Editing a minibinder against a nucleotidyltransferase domain

The target is a polymerase beta nucleotidyltransferase domain-containing protein from Chloroflexota: MQRMSQSSFEQELGHTLEGVRRYHPLRVILFGSFARGDYHAASDVDLVIIKDTDRPFVERIGDVPALCNYAIPLEPLVYTPQEIEQMILRNNPFIEQVLREGKVIYES

The starting design is a 66-residue minibinder: MSIKEEIEEFLKQVEKHKEKFKEEHYPRAIAKQIGNLLGGGKPEEFSFSSAEEAIKILKEILKKLQ

Backbone model:
């Protein structure tokens, strides 16, 4: 698996954060291959974004990519704090992995 | 809301937004949310490219919860 350079990763992350900040989330957690350090040139930037919103999950999917100009391979998942809490209470393996491996890269 | 009710509501949302599946973020996000709702699946275990595939999976999950 070909390794992305540190400079390219920092550029992708910075570009992603510019778009994400305009969304005004409570918190952003980087996870997946970028958090583990085993990414390659085609890897997506995997984010869990915590936001107070009344919109259903499916309606949130396009919100952050629309702010990021489509220049980057972005994979955001937007959850409310209540949805995160429910996943934790249910011992959901996805959220447990995100909390274990993830890095908080933005917090309001 | 029970997990069954959450999956039923999610199915309705997917049915309402079928045309968005041509946008590359939708199939991936939907697959990850299905794994999340089940509480035990990894996001990578669900792979589909059409709304019809996602709807089929969600209906099968609901059948198992009855």
């Amino acid at each position: 698996m070909q390794r992305m350079s540190q400079s390219s990763f920092e550029q992708e992350l910075g570009h992603t954060l510019e778009g994400v900040r305009r969304y005004h989330p409570l918190r952003v957690i980087l996870f997946g291959s970028f958090a583990r350090g085993d990414y390659h040139a085609a890897s997506d930037v995997d984010l869990v974004i915590i936001k107070d919103t009344d919109r259903p999950f499916v309606e949130r999917i396009g919100d952050v990519p629309a702010l990021c100009n489509y220049a980057i391979p972005l994979e955001p998942l937007v959850y409310t704090p209540q949805e995160i809490e429910q996943m934790i209470l249910r011992n959901n393996p996805f959220i447990e992995q995100v909390l274990r491996e993830g890095k908080v890269i933005y917090e309001s | 809301m029970s997990i069954k009710e959450e999956i039923e509501e999610f199915l309705k949302q997917v049915e309402k937004h079928k045309e968005k599946f041509k946008e590359e973020h939708y199939p991936r996000a939907i697959a990850k949310q299905i794994g999340n709702l089940l509480g035990g699946g990894k996001p990578e275990e669900f792979s589909f490219s059409s709304a019809e595939e996602a709807i089929k999976i969600l209906k099968e999950i609901l059948k198992k919860l009855q």

The site spans a helical stretch of the target around F57, V58 and I61, a strand carrying E75, L77 and Y79, and a patch from R90 to F94. The binder meets it with two helices. Binder residues named here are all numbered below 40, and target residues above 40. Every structure and binding outcome is a computer prediction, not a measurement. Each mutant is compared with the parent, the best design so far.

The first mutant is I3A/H25Q/Q33L. I3 grazes the target's R90, H25 rests on P65 and hydrogen bonds to the L74 backbone, and Q33 contacts F57 and hydrogen bonds to Y79. The edits are predicted to render the binder far less potent. No reliable complex emerges. Leucine cannot make Q33's hydrogen bond, but any of the three edits could be responsible.

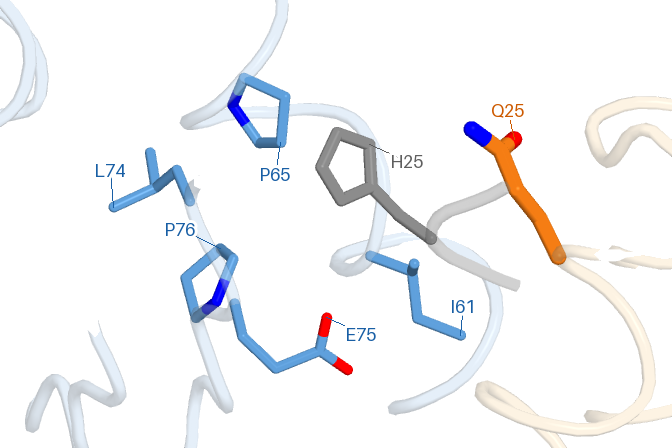
H25Q overlaid on the parent's pose near target P65 and L74, with the old side chain gray, the new one orange and target residues blue. Throughout, dashed lines are the polar contacts of just the one model drawn; the text counts only contacts that most of the models share.

Q13Y changes a first-helix glutamine that lies against the target's P56 and V58 and hydrogen bonds to the V58 backbone. Predicted binding goes sharply down. The mutant cannot be placed with confidence, perhaps because a bulky ring cannot reach the backbone as the slender amide does.

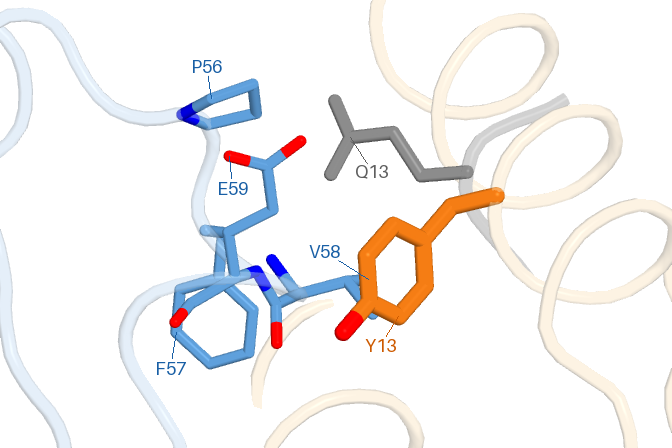
Q13Y overlaid on the parent's pose, beside target P56 through E59.

R28K/I30T/L37I edits the second helix. R28 forms salt bridges with the target's D44 and E75, I30 leans on I61, and L37 has no lasting contact. This variant is modelled to engage the target far more strongly, and it becomes the parent. K28 keeps only the E75 bridge, T30 just brushes I61, I37 stays uninvolved, and the binder's A29 gains contact with F57. A smaller residue at 30 may let the helix settle closer, though no edit can be credited alone.

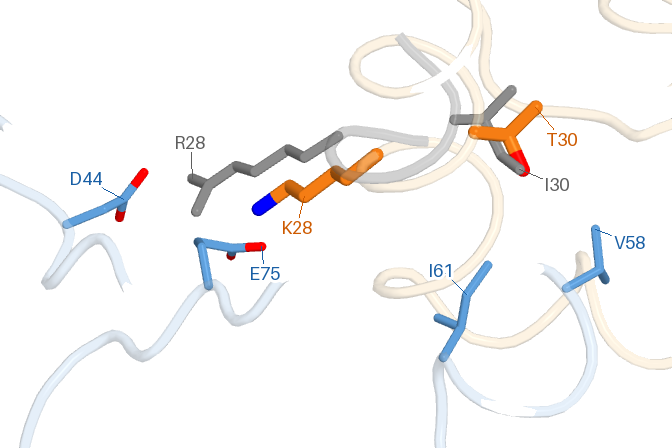
R28K and I30T with target D44, V58, I61 and E75.

A29M enlarges that alanine, which now sits against the target's F57 and I61. It is likely a much poorer binder than the parent. There is no trustworthy pose to inspect, but a long side chain probably lacks room where a methyl group already meets the target.

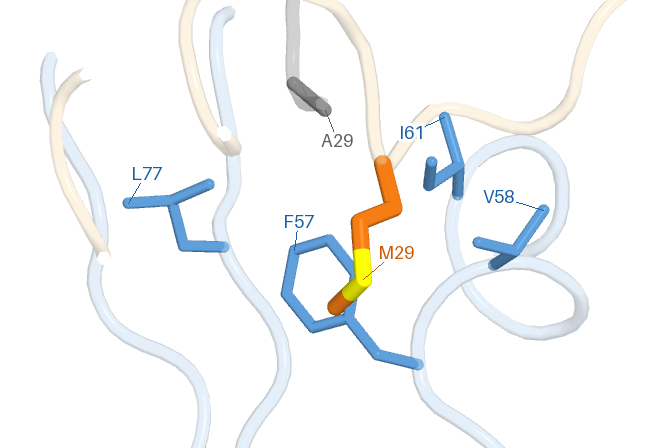
A29M overlaid on the parent's pose, among target F57, V58, I61 and L77.

In F10L/F21L/H25I, the old F10 lies on the target's F57 and V58, F21 skims V58, and H25 rests on P65. The computed call is that binding is far down. L10 makes only light contact, while L21 and I25 make none that persists. The binder's Y26 leaves V58 and the G62 backbone for E75, and K28 loses its salt bridge. New contacts from Q13 to F57 and K20 to E59 apparently do not compensate for the shifted second helix.

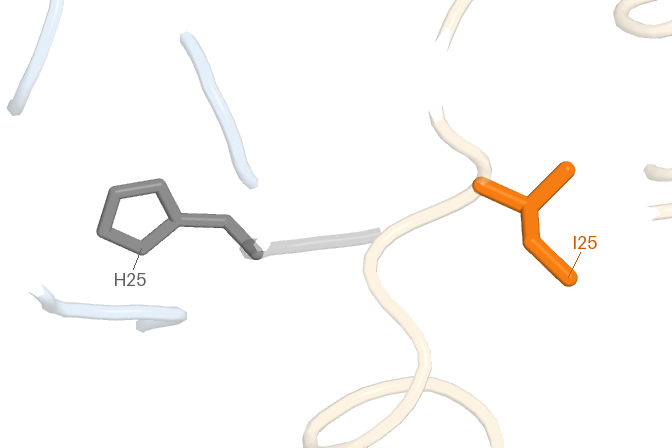
H25I with the parent overlaid on the mutant's pose, and no target residue close enough to draw.

E6Y replaces the first-helix glutamate that pairs with the target's R90. It renders the binder far less potent in the prediction. No dependable pose results. Tyrosine has no negative charge to offer the arginine, which suggests that this salt bridge helps anchor the helix.

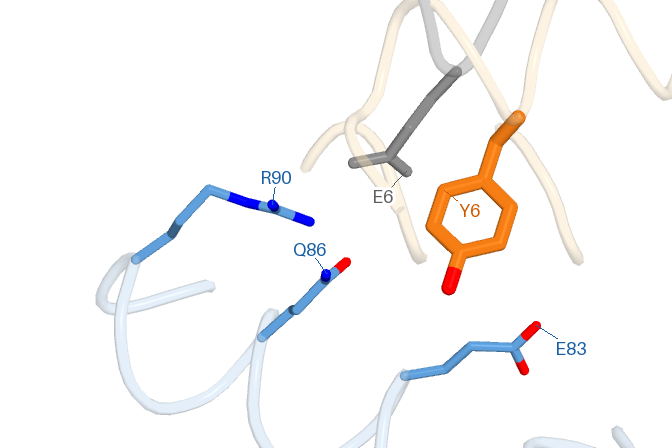
E6Y near target E83, Q86 and R90.

E6G/Y26F/Q33F touches both helices. E6 pairs with the target's R90, Y26 lies along V58, I61 and G62 and hydrogen bonds to the G62 backbone, and Q33 meets F57 and Y79. Expected binding drops steeply. The complex is left unresolved. Each edit removes a polar group that bonded to the target, so the blame cannot be divided.

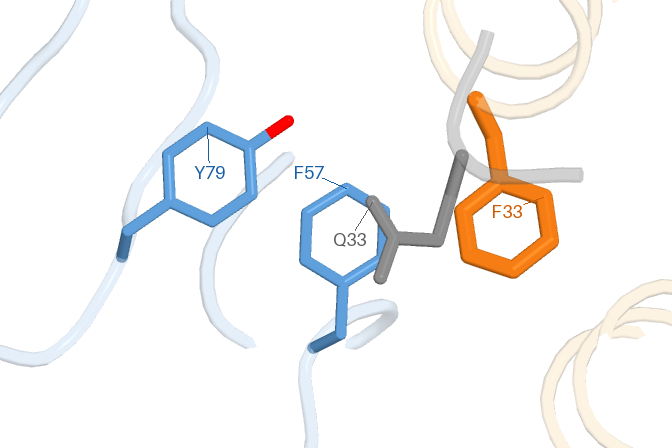
Q33F beside target F57 and Y79.

Y26H alters only the tyrosine that covers the target's V58 and I61 and bonds to G62. The variant is predicted to engage far more weakly than the parent. Its placement is uncertain. Histidine is aromatic and polar too, but is probably too short to both cover that surface and reach the backbone.

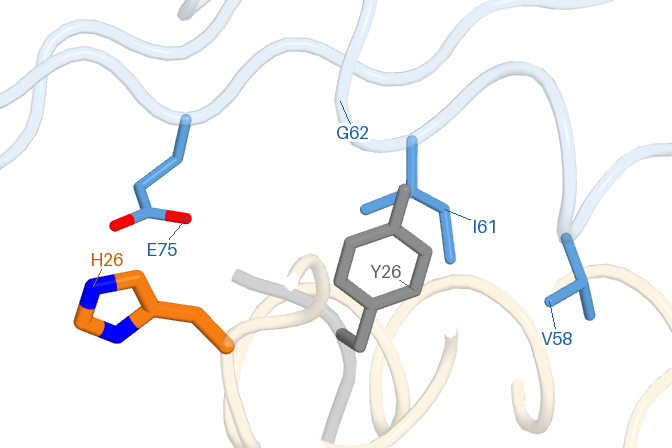
Y26H overlaid on the parent's pose, with target V58, I61, G62 and E75.

E6Y/Y26W/N36Q changes the R90 partner, the same tyrosine, and N36, which hydrogen bonds to the target's Y79, contacts F94 and bonds to N92 through its backbone. This is likely a far poorer binder. No convincing complex forms. E6Y is already costly alone, so we learn little about the other edits.

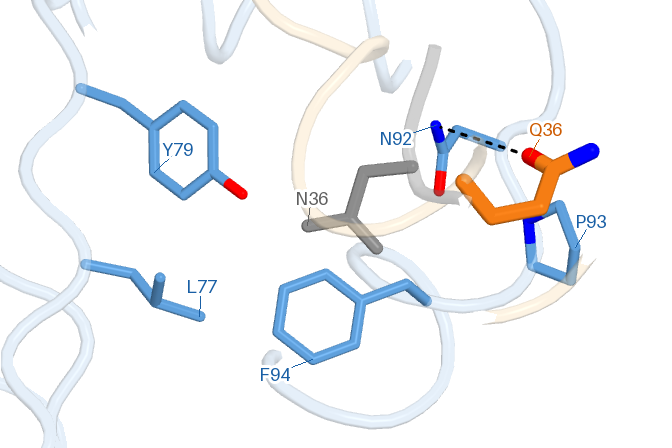
N36Q with target L77, Y79, N92, P93 and F94.

H25N swaps out the histidine resting on the target's P65. The predicted call is binding down by a wide margin. The pose is unreliable. Rings often stack well against proline, and a small amide may lack the necessary flat surface, as would the glutamine and isoleucine tried earlier.

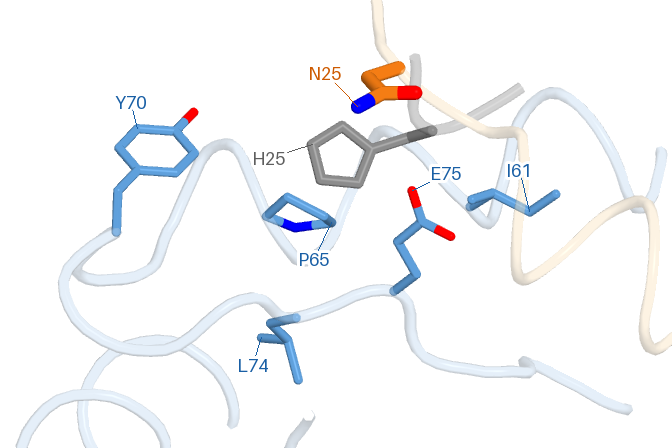
H25N near target I61, P65, Y70, L74 and E75.

Y26M/K28G/A29I rewrites one turn of the second helix, where Y26 bonds to the target's G62, K28 pairs with E75, and A29 meets F57 and I61. The edits render the modelled binder much less potent. It finds no clear position on the target. Losing the hydroxyl, losing the charge and crowding position 29 are all plausible causes.

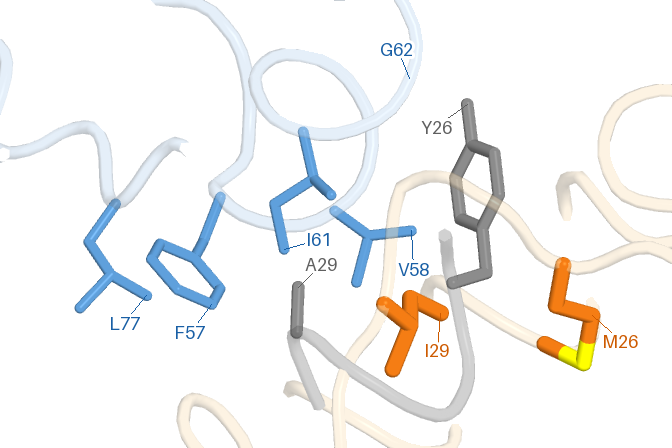
Y26M and A29I with target F57, V58, I61, G62 and L77.

In S2D/Q13Y/Y26Q, S2 is a loop residue with no stable contact, Q13 now hydrogen bonds to the backbone of the target's F57 and V58, and Y26 spans V58 to G62. Computed binding falls a long way. The docking is again doubtful. That fits the earlier single edits at 13 and 26 and says nothing separate about S2D.

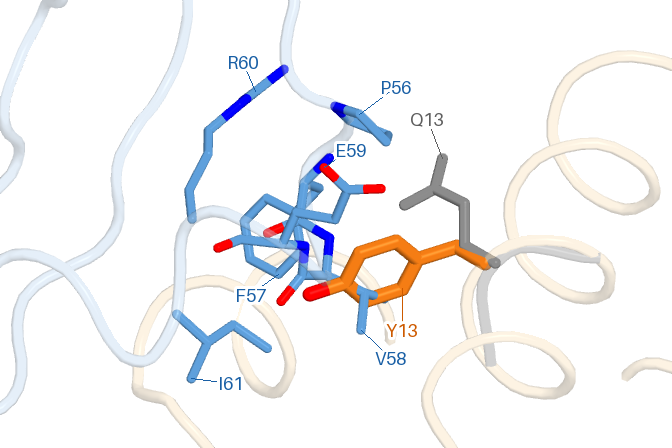
Q13Y overlaid on the parent's pose, along target P56 through I61.

V14I adds a carbon to a first-helix valine that only grazes the target's V58. The variant is expected to engage about as strongly as the parent, which stays in place. I14 grazes V58 too, so this edge position seems to have room for a little more bulk without profiting from it.

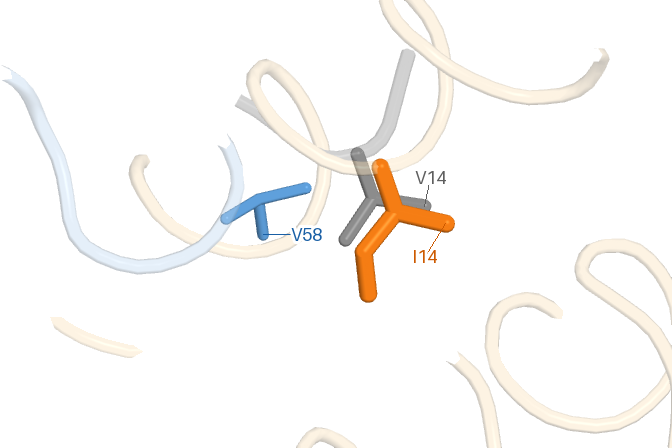
V14I next to target V58.

A29M/K32E/G39N edits the alanine against the target's F57 and I61, a lysine lying on L77, and a loop glycine that skims N92 and P93. It is likely far worse than the parent at binding. No pose is credible. A29M could explain that by itself, although E32 might also be repelled by the target's nearby D46.

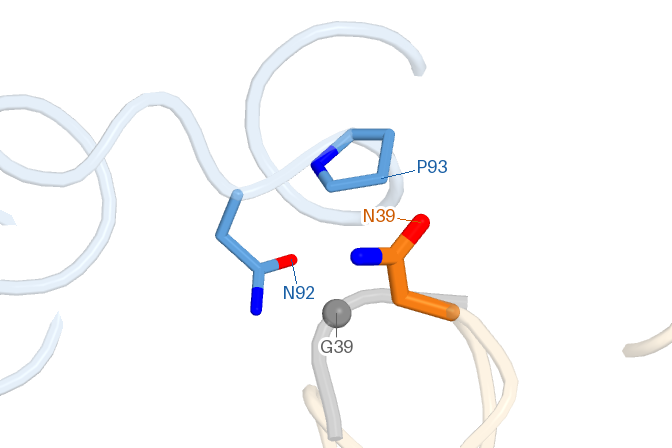
G39N beside target N92 and P93.

F10L on its own trims the ring that lies on the target's F57 and V58. The computed call is that binding is up, and this mutant becomes the parent. L10 touches both residues only lightly, so the contacts do not explain the gain. It does suggest that the trouble with F10L/F21L/H25I came from the other edits or from the combination.

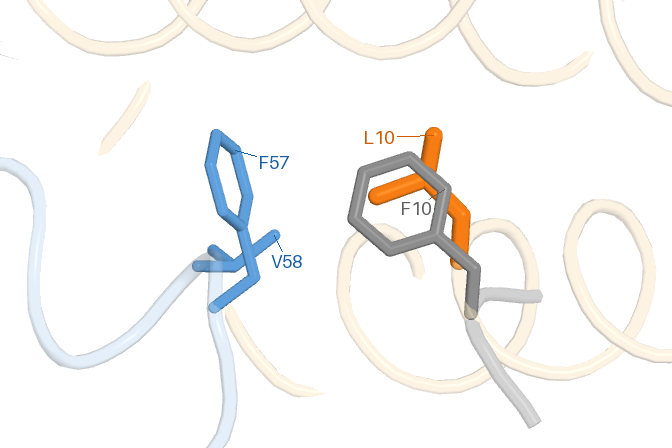
F10L with target F57 and V58.

Q13Y returns on this new parent, where the glutamine still contacts the target's P56 and V58 and bonds to the F57 and V58 backbone. It renders the binder far less potent by prediction. This time a pose is available, with Y13 against P56, V58 and E59 and the backbone hydrogen bonds gone. Surface contact seems a poor substitute for them.

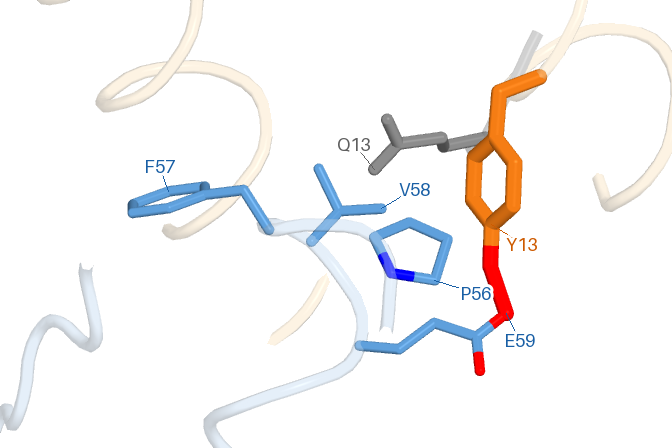
Q13Y with target P56, F57, V58 and E59.

E6K/Q13M/V14W changes the partner of the target's R90, the backbone-bonding glutamine, and the valine at the edge of V58. Predicted binding goes far down. The complex cannot be modelled with confidence. Lysine would face a like charge, methionine lacks the amide and tryptophan is very large, but their effects cannot be separated.

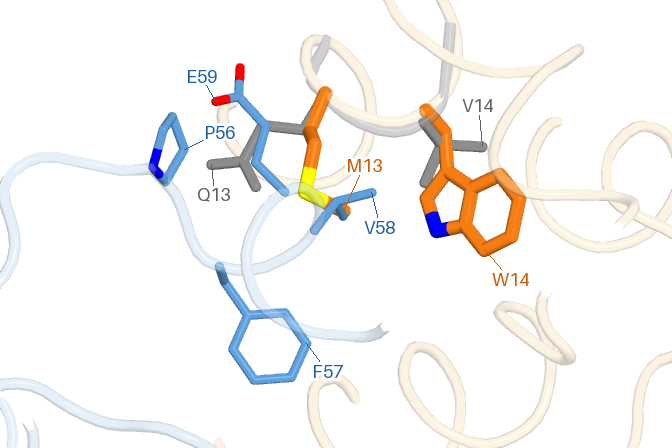
Q13M and V14W overlaid on the parent's pose, near target P56 through E59.

The best design carries F10L/R28K/I30T/L37I, has a confidently modelled interface, and is predicted to bind far better than the start: MSIKEEIEELLKQVEKHKEKFKEEHYPKATAKQIGNILGGGKPEEFSFSSAEEAIKILKEILKKLQ

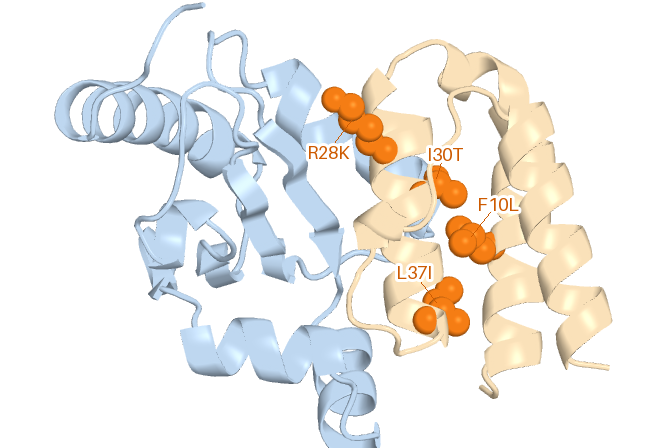
The final complex, with the target pale blue, the binder pale orange and side chains that differ from the start as orange spheres.

On the binder's first helix, the predictions favor an acid at 6 for the target's R90 and glutamine at 13 for the backbone of F57 and V58. Leucine is preferred to phenylalanine at 10, and valine or isoleucine serves at 14. On the second helix, they favor histidine at 25 against P65, tyrosine at 26 reaching across V58 and I61 to G62, and a small alanine at 29 against I61. K28, paired with E75, is favored as a set with T30 and I37.

The binder's K32 reaches the target's D46 and L77, Q33 and N36 hydrogen bond to Y79, and K16 and H17 meet E59, though none of these is tested alone. The predictions argue against adding bulk at 29, shrinking the rings at 25 and 26, and trading a salt bridge or backbone hydrogen bond for a larger, greasier side chain.